# Designing a nanobody against an Anaerolineae heavy metal transporter

The target was a heavy metal transporter from Anaerolineae, or possibly a single domain of it. Its binding site ran from a helix through a short loop into a strand.

Target sequence: MDKKSFQVPNIGCDGCVKTIKNELSALPGVKRVDGEVESKVVTVEWDDPANWDKIVETLREIDYAPAGA

Starting nanobody (VHH) sequence: QVQLVESGGGLVQPGGSLRLSCAASGFDFDDYIMNWVRQPPGKGLEWVSAIRARGGKTYYADSVEGRFTIIRDNDKKMVYLQMTSLKTEDTAVYYCARVDPGLNFRYLEYIVPEGQGTQVTVSS

Structure prediction before any mutation:
């Protein structure tokens, strides 16, 4: 079980967080996704077969790349 | 208050078809992944199918893939399960269930039935 919190600069509203939650929580191995609109912080919990590279790849595909990625 | 009301169950012969319905109210239906789960006689819950809130992508357990179709109607707040080629192994109480946003529906512990369910019995 791995867990990471990171900023997503493109978050601007509840709809953005809903999109991120729906897309990431559908990935195999991702267990839980939380997001905060004001801080733009997303928290993801996962185990195998998910990994950080797949999470970042998915976020880039939907235009919500993490800061510095 | 959240309500999920299942209907459409019944007694059918093997090879038959049924369509289950689930009427939802009391929550933002359009935001939730909706699921069908079932409880066979004397067994625990099994996951059957899921449909995403966005894009409408569908997921099925291996045992039902190709035979069952999950459908949602966001305007009517309804979920359906179209079942064909029914087998005796499909006998169960069927429940629709929502999964909280951000939780992965592949983990059965996140799926809590809230309705009474509808009985499907497949018997020759």
């Amino acid at each position: 079980m791995d867990k990471k919190s990171f900023q997503v600069p493109n978050i601007g509203c509840d709809g953005c967080v809903k999109t991120i939650k729906n897309e990431l929580s559908a990935l195999p191995g991702v267990k839980r996704v939380d997001g905060e609109v004001e801080s733009k912080v997303v928290t993801v919990e996962w185990d195998d077969p998910a990994n950080w590279d797949k999470i970042v790849e998915t976020l880039r595909e939907i235009d919500y790349a993490p800061a510095g990625a | 208050q959240v309500q999920l009301v299942e209907s459409g169950g019944g007694l059918v012969q093997p090879g038959g078809s049924l369509r289950l319905s689930c009427a939802a109210s009391g929550f933002d239906f359009d935001d939730y992944i909706m699921n069908w789960v079932r409880q066979p006689p004397g067994k625990g819950l099994e996951w059957v199918s899921a449909i995403r809130a966005r894009g409408g992508k569908t997921y099925y357990a291996d045992s039902v893939e190709g035979r069952f179709t999950i459908i949602r109607d966001n305007d009517k707040k309804m979920v359906y399960l179209q079942m064909t080629s029914l087998k005796t192994e499909d006998t169960a109480v069927y429940y629709c269930a929502r999964v909280d946003p951000g939780l992965n529906f592949r983990y059965l512990e996140y799926i809590v039935p809230e309705g009474q369910g509808t009985q499907v019995t497949v018997s020759s």

Residues are numbered sequentially along each chain, without an antibody numbering scheme. The target's helix contributed K18, K21, N22, E23, S25 and A26, its loop L27 to V30, and its strand K31 to D34. A script chose substitutions in the binder and applied them to the best design so far, called the parent sequence. All structures and binding effects came from computation rather than experiment.

1. Given R54->H, the design was expected to bind about as well as the parent sequence, which was retained. The arginine had formed a hydrogen bond with target T19, whereas the histidine only grazed target N22. The bond to T19 therefore appeared to contribute little.

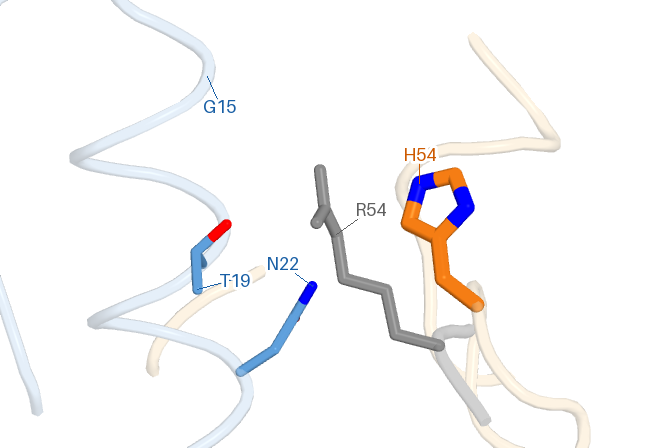
R54->H is shown near target G15, T19 and N22, with the old side chain gray, the new one orange and target residues blue. In every panel, a dashed line is a polar contact in that particular model; only those that persist from model to model count as bonds in the text.

2. Grafting R52->F + K57->R onto the parent sequence improved its predicted grip, and both substitutions were carried forward. Binder R52 had formed a salt bridge with target E23 and rested against A26. Now F52 lay across target N22, E23 and A26, while R57 took over the salt bridge from a position where lysine had made no lasting contact. Binder F105 also settled against target A26. The pair seemed to cover more of the helix while preserving the charge pairing, although neither substitution could be credited alone.

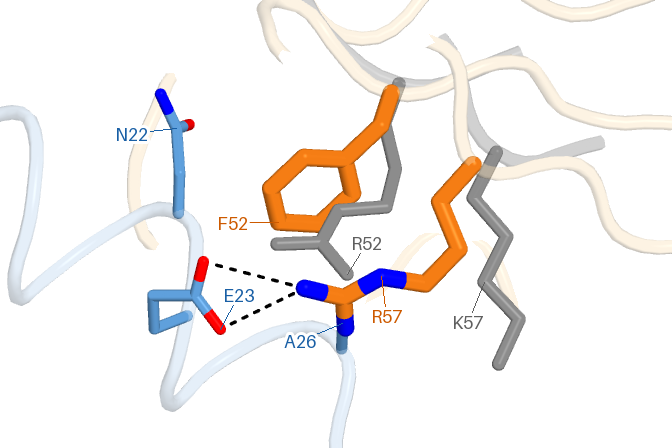
R52->F + K57->R is shown with target N22, E23 and A26.

3. In silico, R57->I lowered affinity sharply, and it was discarded. Isoleucine, short and uncharged, could not replace the salt bridge to target E23 and found no stable partner. Binder F52 also lost contact with target A26, suggesting that the bridge helped hold neighboring residues against the helix.

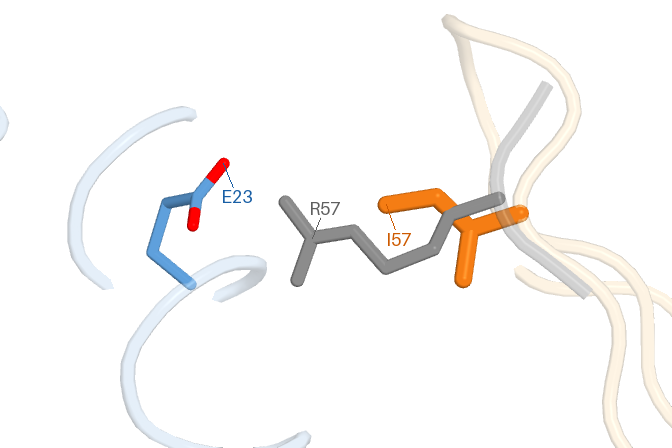
R57->I is shown with target E23.

4. Given P101->A, the design was expected to fall far short of the parent sequence. The proline had rested against target K21, but alanine merely brushed K21, N22 and V33, and binder F52 came away from target E23. Proline's ring offers nonpolar surface and restricts the backbone, and losing either property could have unsettled the binding loop.

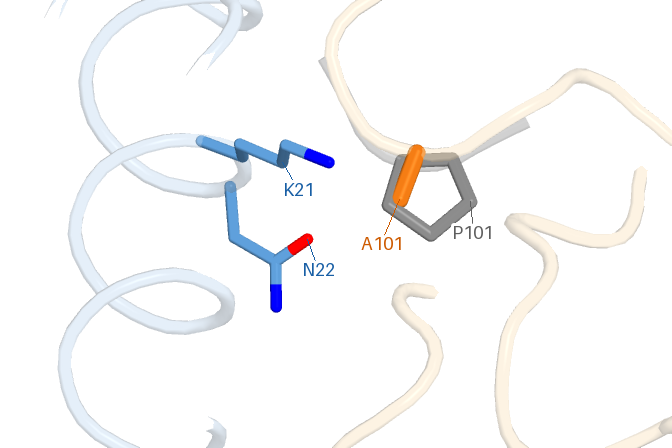
P101->A is shown beside target K21 and N22.

5. Grafting Y107->D onto the parent sequence greatly loosened its predicted grip. The tyrosine had lain against target K31. An aspartate might seem a natural partner for lysine, but the variant could not be placed reliably on the target, so its contacts were unknown. The loss plausibly reflected the value of a broad ring against the hydrocarbon portion of the lysine.

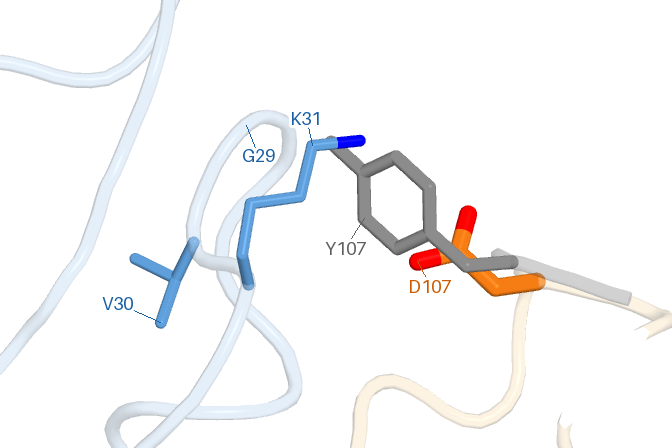
Y107->D is shown with target G29, V30 and K31.

6. In silico, F52->L left affinity about the same, and the parent sequence kept F52. Leucine preserved the contact with target A26 but gave up those with N22 and E23. A hydrophobic side chain reaching the small methyl group of A26 seemed sufficient, with no clear need for an aromatic ring.

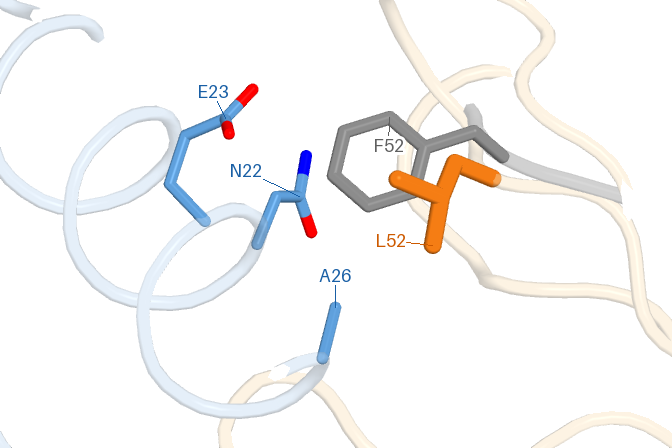
F52->L is shown beside target N22, E23 and A26.

7. Given L103->Y, the design was expected to surpass the parent sequence in binding by a wide margin, and it became the new parent. Both leucine and tyrosine lay against target R32, so the contacts alone did not explain the gain. A larger side chain with a polar tip may have better suited the long, exposed arginine.

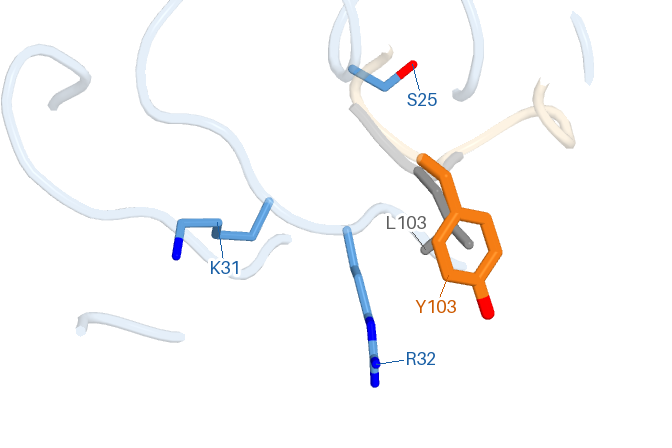
L103->Y is shown with target S25, K31 and R32.

8. Grafting D31->G onto the parent sequence left its predicted grip essentially unchanged, and D31 stayed. Glycine gave up the aspartate's packing and salt bridge with target K18 but kept the backbone hydrogen bond to target N22. Binder P101 meanwhile gained contact with K18. Either this compensated for the loss, or the salt bridge was worth little, as is common for charge pairs exposed to water.

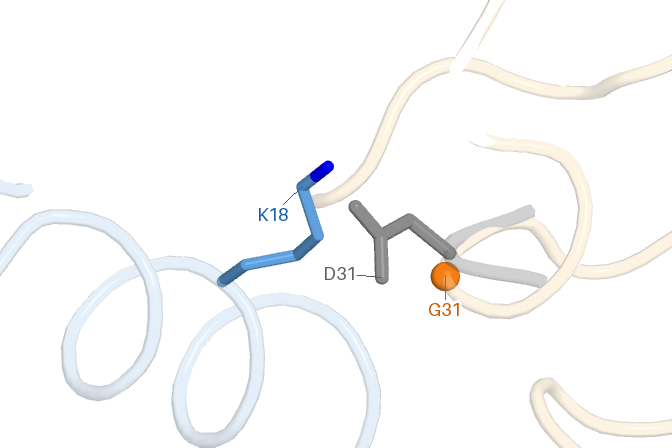
D31->G is shown beside target K18.

9. In silico, R57->N + N104->L caused a large fall in affinity, and no dependable complex emerged. In the parent sequence, R57 paired with target E23, while N104 hydrogen-bonded to the backbone of target S25, L27 and V30 and bonded main chain to main chain with K31. Asparagine at 57 lacked the charge, and leucine at 104 lacked the amide. Either loss could have been costly, and this design did not separate them.

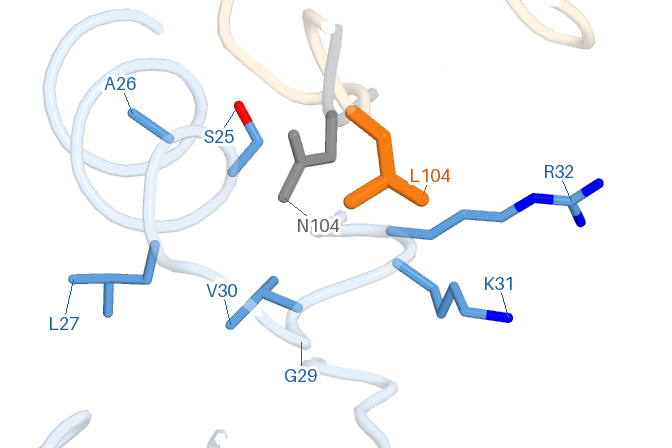
N104->L is shown with the variant superimposed on the earlier design's pose, among target residues including S25, L27, V30 and K31.

10. Given R57->Y, the design was expected to bind far more weakly than the parent sequence, and its position on the target was uncertain. Tyrosine is large and can form hydrogen bonds, but it could not supply a salt bridge to target E23. Together with the isoleucine result, this suggested that position 57 needed arginine's far-reaching positive charge more than bulk.

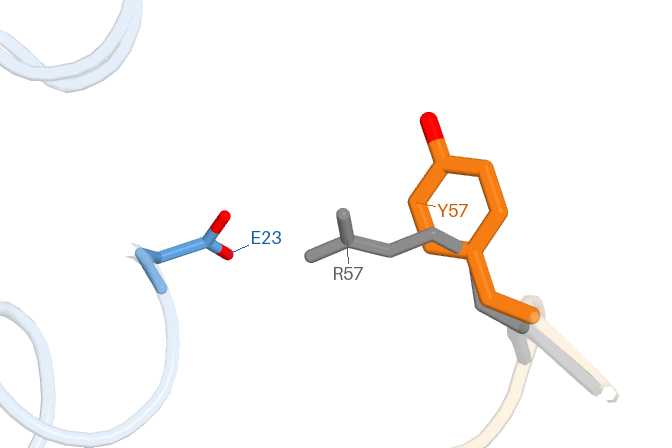
R57->Y is shown near target E23, with the variant superimposed on the earlier design's pose.

11. Grafting Y107->D onto the parent sequence, which now carried Y103, again loosened its predicted grip greatly. This time the aspartate did form a salt bridge with target K31 in place of the tyrosine's packing, and binder I33 gained contact with target N22. However, binder N104 lost its main-chain hydrogen bond with K31. The new charge pair apparently could not repay the loss of the ring and the backbone pairing.

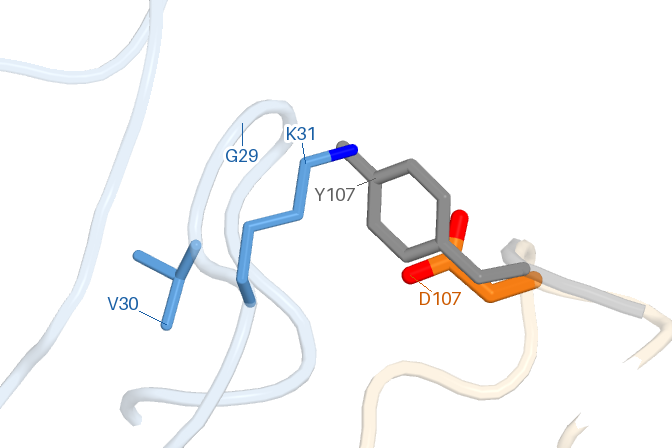
Y107->D is shown beside target G29, V30 and K31.

12. In silico, R106->F + Y107->S lowered affinity substantially and left no trustworthy binding arrangement. Binder R106 had hydrogen-bonded to the backbone of target A26 and leaned on P28, while Y107 had covered target K31. Phenylalanine has no side-chain hydrogen bond donor, and serine offers little packing surface, so both substitutions could have contributed.

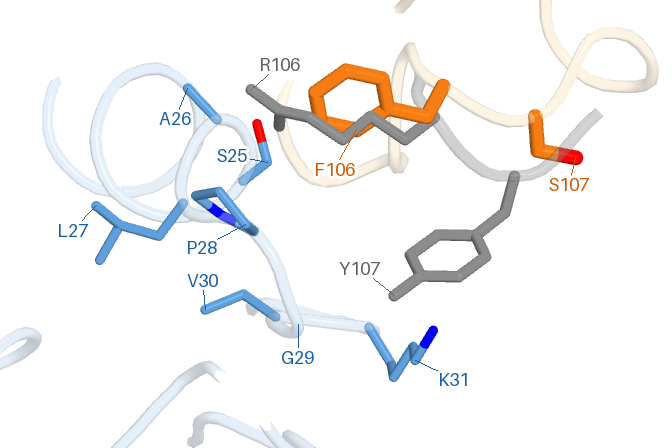
R106->F + Y107->S is shown with target residues S25 through K31.

13. Given Y59->V + Y103->A, the design was expected to fall well below the parent sequence in binding, and it could not be positioned with confidence. Binder Y59 had only skimmed target A26, whereas Y103 had pressed against target R32. The earlier sensitivity of position 103 made its truncation the likelier cause, but a supporting role for Y59 could not be excluded.

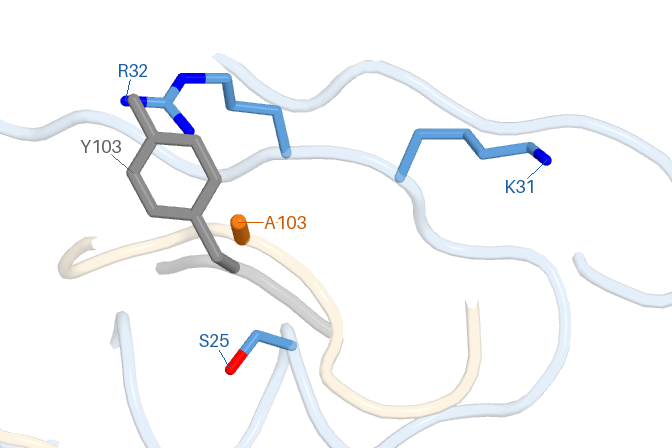
Y103->A is shown with target S25, K31 and R32.

14. Grafting N104->F onto the parent sequence severely weakened its predicted grip, leaving the bound geometry unresolved. The asparagine had hydrogen-bonded to the backbone of target S25, L27 and V30, where the helix gave way to the loop. A phenyl ring cannot make those bonds and needs more room. Changed alone, position 104 thus appeared to require a compact polar side chain.

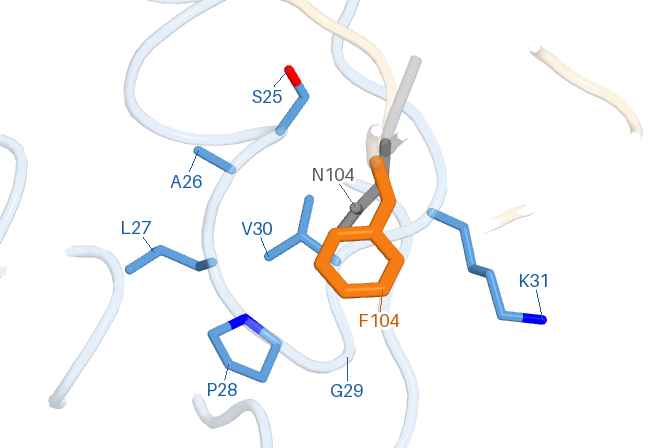
N104->F is shown among target residues S25 through K31.

15. In silico, I33->T lowered affinity by a large amount. The isoleucine had made only glancing contact with target N22, and threonine made no persistent contact at all, a small difference for so large an effect. Binder D31, however, lost its backbone hydrogen bond to N22. The hydrophobic I33 may have acted indirectly, by supporting the shape of its own loop.

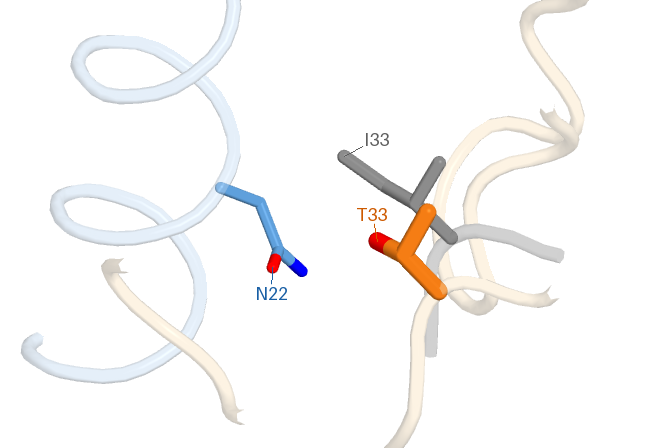
I33->T is shown beside target N22.

16. Given P101->V, the design was expected to bind much less well than the parent sequence. Valine rested against target K21 just as proline had, so the contacts did not account for the decline. Since alanine had also fared poorly, proline's constraint on the backbone probably mattered more than its nonpolar surface.

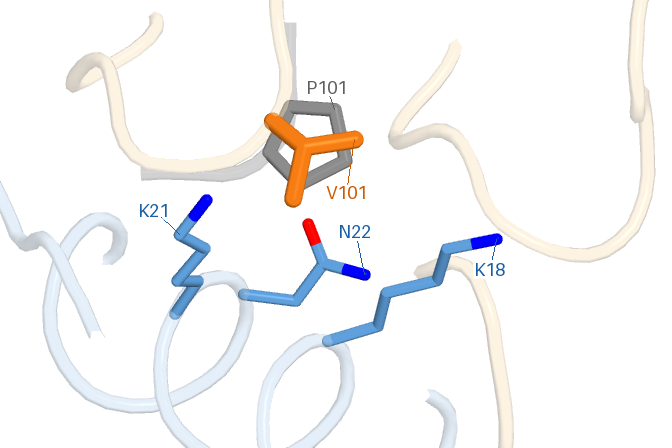
P101->V is shown with target K18, K21 and N22.

17. Grafting Y103->R onto the parent sequence improved its predicted grip, and the substitution was kept. Like tyrosine, the arginine lay against target R32, although this brought like charges close together. It also formed a hydrogen bond to the backbone of target V33 and a salt bridge with D34, while binder E109 gained a salt bridge with target K31. These additions along the strand apparently outweighed the repulsion.

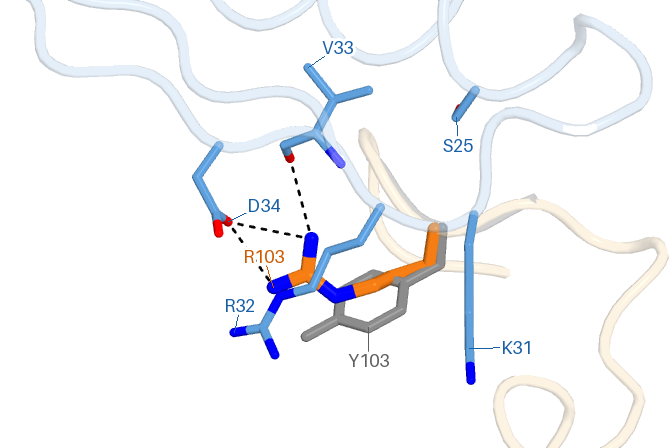
Y103->R is shown with target S25, K31, R32, V33 and D34.

Design 17 was the best overall. It differed from the starting nanobody by R52->F + K57->R + L103->R and was predicted to bind far better, through a confidently modelled interface.

Final sequence: QVQLVESGGGLVQPGGSLRLSCAASGFDFDDYIMNWVRQPPGKGLEWVSAIFARGGRTYYADSVEGRFTIIRDNDKKMVYLQMTSLKTEDTAVYYCARVDPGRNFRYLEYIVPEGQGTQVTVSS

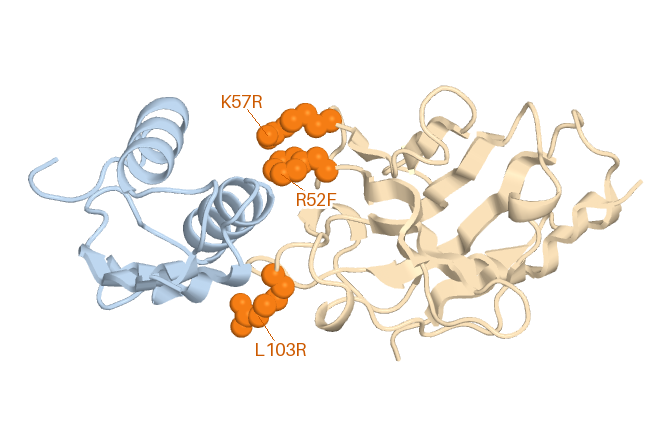
The whole final complex is shown with the target pale blue, the binder pale orange and the side chains that differ from the start as orange spheres.

Along the target's loop and strand, the predictions favored a binder that engaged the backbone. Binder G102 and N104 paired through their main chains with target V33 and K31, respectively, while the small amide of N104 bonded to the turn after the helix. Around this core they favored proline at binder position 101, a tyrosine ring at 107 against target K31, and a large side chain at 103 against target R32, best of all an arginine reaching D34. Binder R106, E109 and Y110 also made contacts, but none was tested alone.

Along the helix, the predictions favored arginine at binder position 57 opposite target E23, phenylalanine or leucine at 52 over target A26, and isoleucine over threonine at 33. Binder positions 31 and 54 tolerated the substitutions tried. The changes to avoid were removing the charge at 57, placing a bulky nonpolar residue at 104, replacing the proline at 101, and trading the ring at 107 for aspartate, even though its charge complemented the target's lysine.